The target is a DUF306 domain-containing protein from Micrococcales bacteria, and the sequence used here may be just one domain of it. The site of interest spans several beta strands and the loops around them.

Target sequence: MLETAQAALPLQITRAELGPDPILLLSGPGWAANFSCDWSLEGNGHRIDRNYSDGNILNDAAECTTQDLEFLIDQQIEAITSNAQMIDPIFQISGGIELRVHAETDIDPWVLGLPGITLVGIADKPQ

The binder is a nanobody (VHH), starting from this sequence: QWQLVESGGGLVQAGGSLRLSCTASGFTGRIHPRGWYRQTAGNEREWVAFISRDGRANYADSVKGRFTISRDNAKNTVYLQMNSLKPEDTAVYYCATYVVEGPENVTYWGQGTPVTVSS

Residues are numbered sequentially along each chain, not by an antibody scheme. All the structures and binding outcomes here are computed, and none has been measured. Each step applies mutations to the parent, meaning the best design so far.

The first step is N58H, in the binder's CDR2 loop. The starting design has no reliable placement on the target, so Asn58 has no contacts to describe. The mutation is predicted to leave affinity about the same. The histidine variant cannot be placed reliably either, and the parent stays.

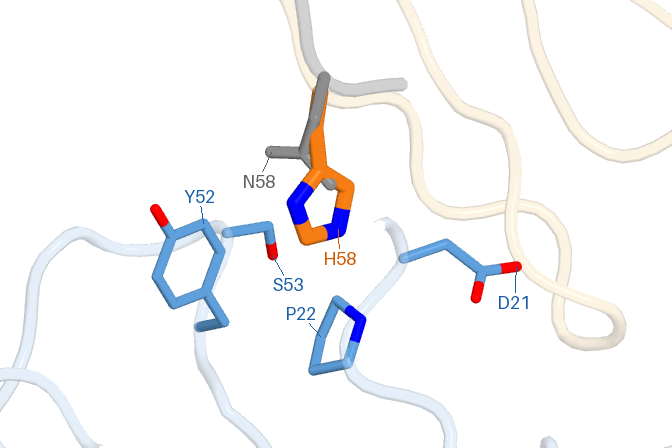
N58H, with the old side chain in gray, the new one in orange, and target residues Asp21, Pro22, Tyr52 and Ser53 in blue. Throughout, dashed lines are the polar contacts of just the one model drawn; only those that persist from model to model count as bonds in the text.

Next comes G102D+N105T, at two CDR3 positions whose partners are likewise unknown. For this variant, predicted affinity declines, and the pair is dropped. Replacing glycine can restrict a loop's shape, but with the pose still uncertain, no contact explains the loss and neither mutation can be singled out.

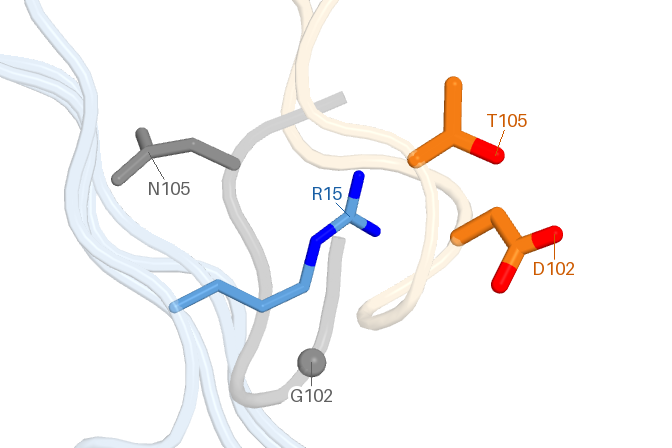
G102D+N105T, with the old binder laid onto the new pose and target Arg15 shown.

S52Y swaps a small CDR2 serine, with no established contacts, for a large aromatic residue. With tyrosine in place, the binder is expected to bind much as before. Its position on the target remains unresolved, and Ser52 is retained.

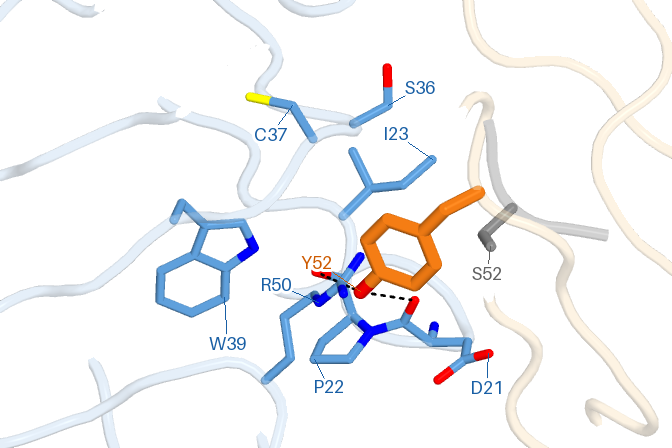
S52Y with target residues including Asp21, Ile23, Cys37, Trp39 and Arg50.

V100D puts a negative charge in CDR3, replacing a valine whose surroundings are not yet defined. The variant is predicted to bind less favorably than the parent and is discarded. It yields no trustworthy pose, so the reason is a guess: if this position needs to be buried, aspartate would pay heavily for leaving water.

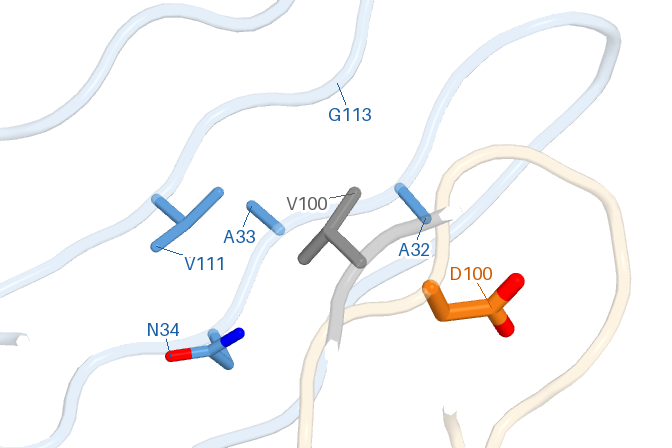
V100D with target Ala32, Ala33, Asn34, Val111 and Gly113.

Y98F+N105F removes polar groups from two CDR3 residues, neither with a known partner. The mutations are predicted to have little effect on affinity. The more hydrophobic loop still finds no convincing place on the target, and neither phenylalanine is carried forward.

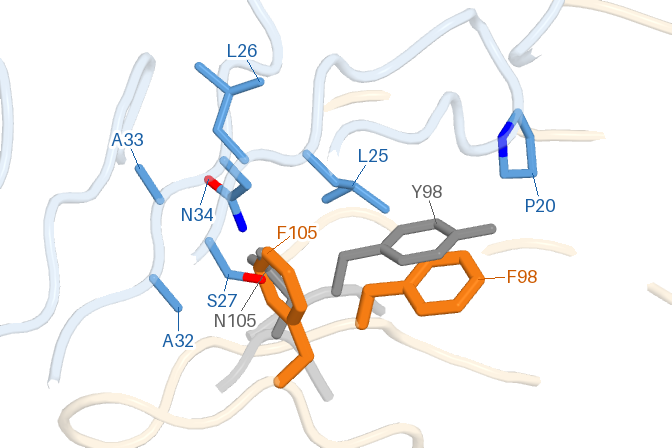
Y98F+N105F with target residues including Pro20, Leu25, Leu26 and Ala33.

P103V replaces a CDR3 proline, also without assignable contacts. For this variant, computed affinity improves greatly, and it becomes the parent. There is now a well-defined complex, in which Val103 rests against the target's Gly30, Trp31, Leu114 and Pro115. Valine suits this largely nonpolar patch, but proline is nonpolar too, so the likelier difference lies in the backbone. Proline's ring restricts rotation and leaves no amide hydrogen to donate, and removing it may let CDR3 take a shape that fits the target's strands.

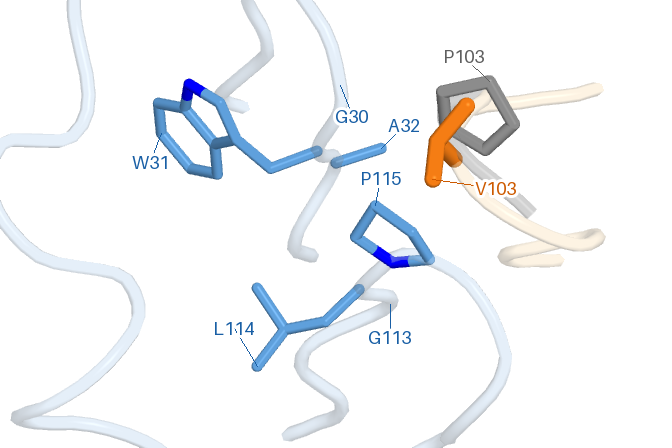
P103V with target residues including Gly30, Trp31, Leu114 and Pro115.

E104Y+N105S changes the next two residues of the loop. The binder's Glu104 only grazes target Ala32, while its Asn105 lies against target Leu25 and hydrogen-bonds to the backbone of Leu26 and Ala33. With both mutations, the binder is predicted to bind far more loosely, so the parent stands. The defined pose disappears as well. Serine is shorter than asparagine and lacks its amide, so it plausibly cannot bridge the same backbone groups, although the bulky tyrosine could share the blame.

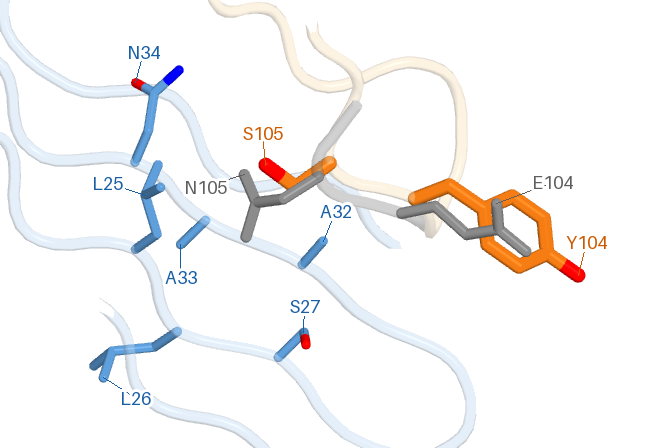
E104Y+N105S with target residues including Leu25, Leu26, Ala32 and Ala33.

S52R+D54G returns to CDR2. The binder's Ser52 makes only glancing contact with target Asp21 and Arg50, as its Asp54 does with target Tyr52 and Thr105. In the modelled complex, the variant binds more favorably than the parent and replaces it. Arg52 forms salt bridges with the target's Asp21, Asp38 and Asp106 and leans on Asp21 and Cys37, though it also approaches the positive Arg50. Gly54 just brushes target Ile107 and Gln127. Adding a positive charge and removing a negative one could both suit this acidic region, and the step does not separate their effects.

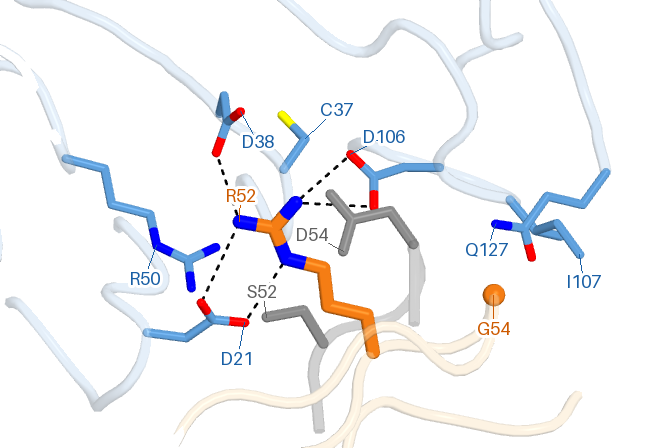
S52R+D54G with target residues including Asp21, Asp38, Arg50, Asp106 and Ile107.

R53P+V103M alters CDR2 and CDR3 together. Arg53 sits against target Ile107 and Asp108, forming a salt bridge with the latter, and Val103 occupies the patch around target Trp31. The mutations boost predicted affinity, and both are carried forward. Pro53 gives up the salt bridge and only skims target Ser36, Ile107 and Asp108, while Met103 meets the same residues that valine did. Elsewhere, the binder's Pro33 and Phe50 gain packing against target Ile23, and its Tyr98 loses contact with target Leu25. A small shift in how the binder sits may explain the gain, but this step alone cannot assign it to either mutation.

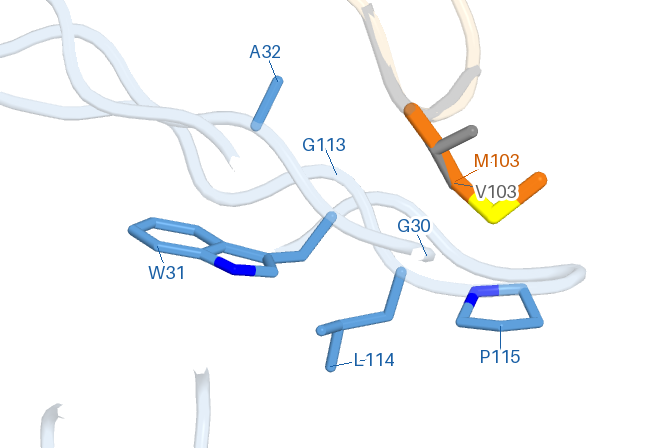
V103M with target residues including Gly30, Trp31, Leu114 and Pro115.

P53G+M103V revisits those positions, replacing the lightly engaged proline and the methionine on the target's Trp31 patch. For this variant, modelled affinity holds steady, and the parent is unchanged. Gly53 scarcely reaches target Ile107, Val103 keeps the familiar contacts, and the binder's Ile31 gains packing with target Ile107 and a backbone hydrogen bond to Asp108. Since glycine and valine do about as well as proline and methionine, the previous gain may owe more to removing Arg53 than to either residue introduced.

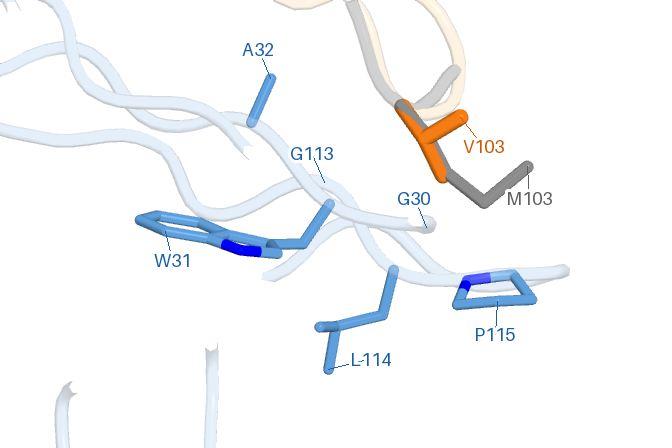
M103V with target residues including Gly30, Trp31, Leu114 and Pro115.

M103Q puts a polar side chain of similar length where methionine meets target Gly30, Trp31, Leu114 and Pro115. With glutamine there, the binder is predicted to bind as before, and Met103 stays. Glutamine covers the same residues, so strong hydrophobicity seems unnecessary. That fits the idea that the trouble with proline was its backbone.

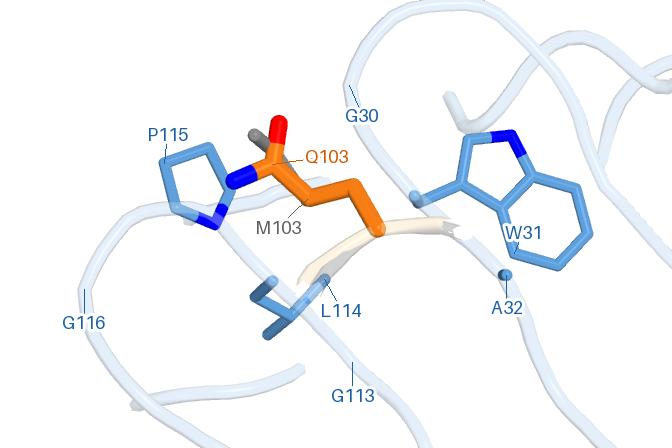
M103Q with target residues including Trp31, Leu114, Pro115 and Gly116.

R56Y replaces a CDR2 arginine that forms a salt bridge with target Asp38. In the computed complex, the variant binds about as favorably as the parent, which is retained. Tyr56 lightly touches target Asp21, Arg50 and Asn51, and the binder's Arg52 picks up a hydrogen bond to the backbone of target Cys37. Either the lost salt bridge is worth little, as is common at protein surfaces, or the new contacts offset it.

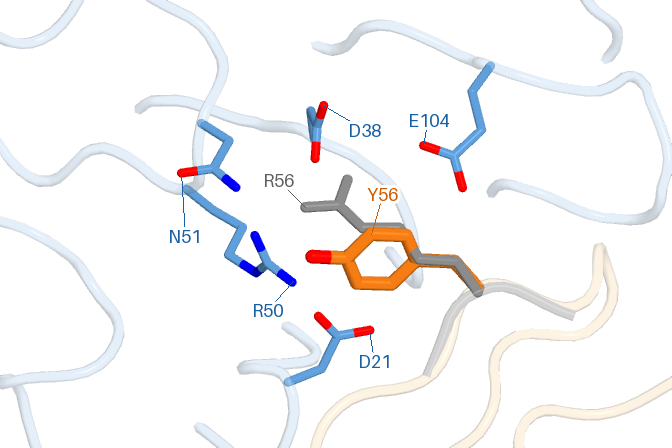
R56Y with target Asp21, Asp38, Arg50, Asn51 and Glu104.

E104M removes the charge from the CDR3 residue that grazes target Ala32. The mutation leaves predicted affinity essentially intact and is not kept. Methionine makes the same marginal contact, suggesting that this side chain contributes little. That points toward Asn105 as the cause of the large loss with E104Y+N105S, though tolerating methionine does not guarantee tolerating tyrosine.

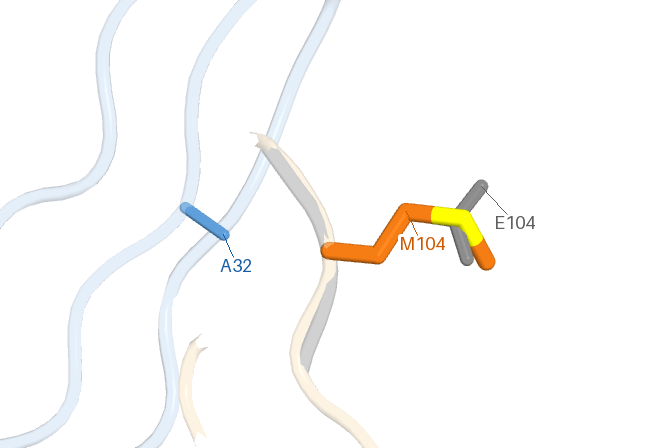
E104M with target Ala32.

N58R+M103V changes an asparagine at the fringe of target Asp21 and the methionine lying on the Trp31 patch. For this variant, computed affinity stays level, so the parent remains. Arg58 presses against Asp21 and hydrogen-bonds to its backbone, but also comes near the target's Arg50, and repulsion may cancel the benefit. Val103 again keeps methionine's partners.

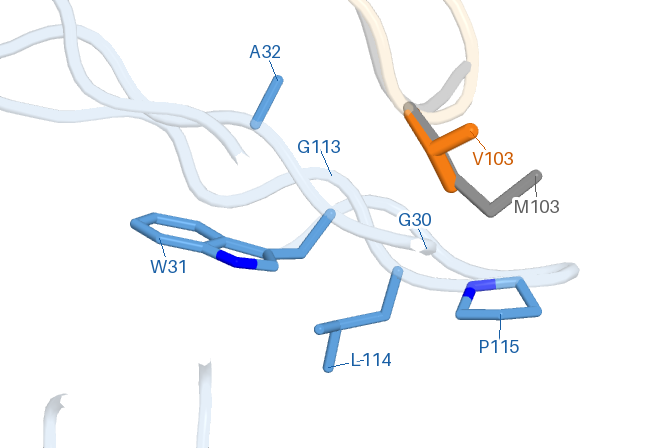
M103V with target residues including Gly30, Trp31, Leu114 and Pro115.

R52N+M103W changes two well-connected residues. Arg52 has salt bridges to target Asp21, Asp38 and Asp106, rests on Ser36 and Cys37, and lies near Arg50, while Met103 covers the Trp31 patch. With both replaced, the binder is expected to bind about as tightly as before, and the parent is kept. Asn52 trades the salt bridges for a hydrogen bond to the backbone of target Ser36, and Trp103 packs with target Gly30, Trp31 and Pro115 but not Leu114. Relief from Arg50 or help from tryptophan may compensate. It is also possible that D54G supplied much of the gain from S52R+D54G.

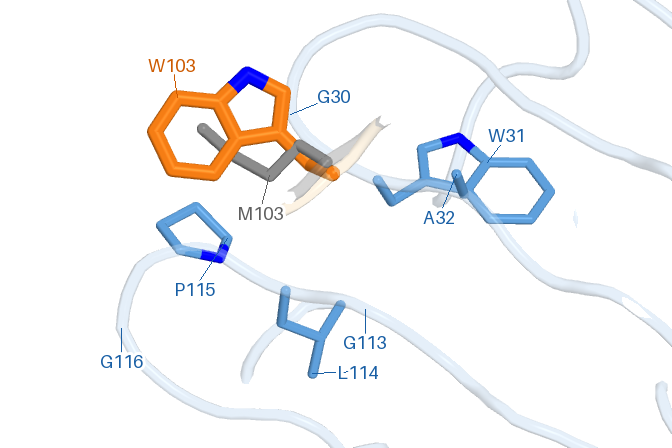
M103W with target residues including Gly30, Trp31, Leu114 and Pro115.

I31A+F50I shrinks two hydrophobic side chains. Ile31, in CDR1, has only slight contact with target Ile107 and Asp108, while Phe50, in CDR2, sits on target Pro20, Asp21 and Ile23. In the modelled complex, the variant binds about as well as the parent and is not adopted. Both smaller residues keep the same partners, which suggests that position 50 does not need an aromatic ring. The binder's arginines also rearrange, perhaps to no net effect: Arg30 gains a salt bridge with target Asp108, Arg56 packs against target Glu104, and Arg52 loses its bridge to target Asp106.

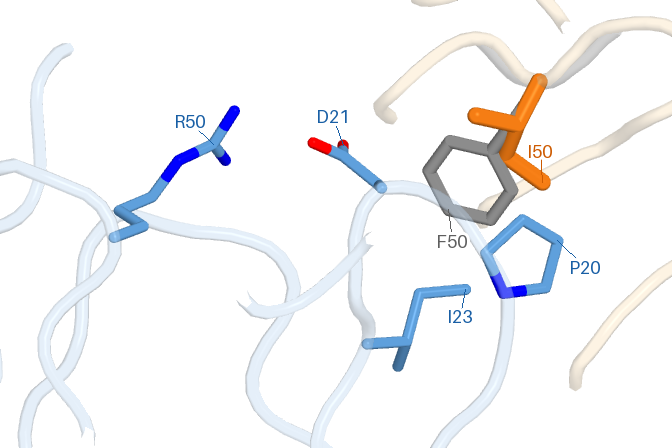
F50I with target Pro20, Asp21, Ile23 and Arg50.

The best design of the series is S52R+R53P+D54G+P103M. It is predicted to bind far better than the start, with a confidently modelled interface.

Final sequence: QWQLVESGGGLVQAGGSLRLSCTASGFTGRIHPRGWYRQTAGNEREWVAFIRPGGRANYADSVKGRFTISRDNAKNTVYLQMNSLKPEDTAVYYCATYVVEGMENVTYWGQGTPVTVSS

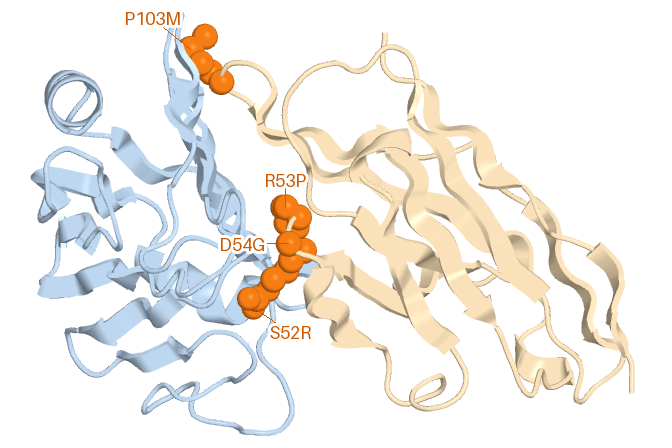
The whole final complex, with the target in pale blue, the binder in pale orange, and side chains that differ from the start as orange spheres.

Against this target, the predictions favor above all a CDR3 that can settle against the strands. Binder position 103 covers target Gly30, Trp31, Leu114 and Pro115, where valine, methionine and glutamine all serve, and tryptophan appears tolerated. Asn105 is worth keeping for its hydrogen bonds to the target backbone at Leu26 and Ala33. So is the small, nonpolar Val100, which lies on target Ala32, Ala33, Asn34 and Val111.

Beyond that, the binder's Pro33, Trp47, Phe50 and Tyr98 provide a hydrophobic surface around target Pro20 and Ile23. CDR2 faces acidic loops and fares best in the models with proline or glycine at 53 and glycine at 54. Arginines at 52 and 56 suit those loops, but their salt bridges appear replaceable. The choices to avoid are proline at 103, aspartate at 100, probably arginine at 53, and the pairs G102D+N105T and E104Y+N105S, both of which give up Asn105.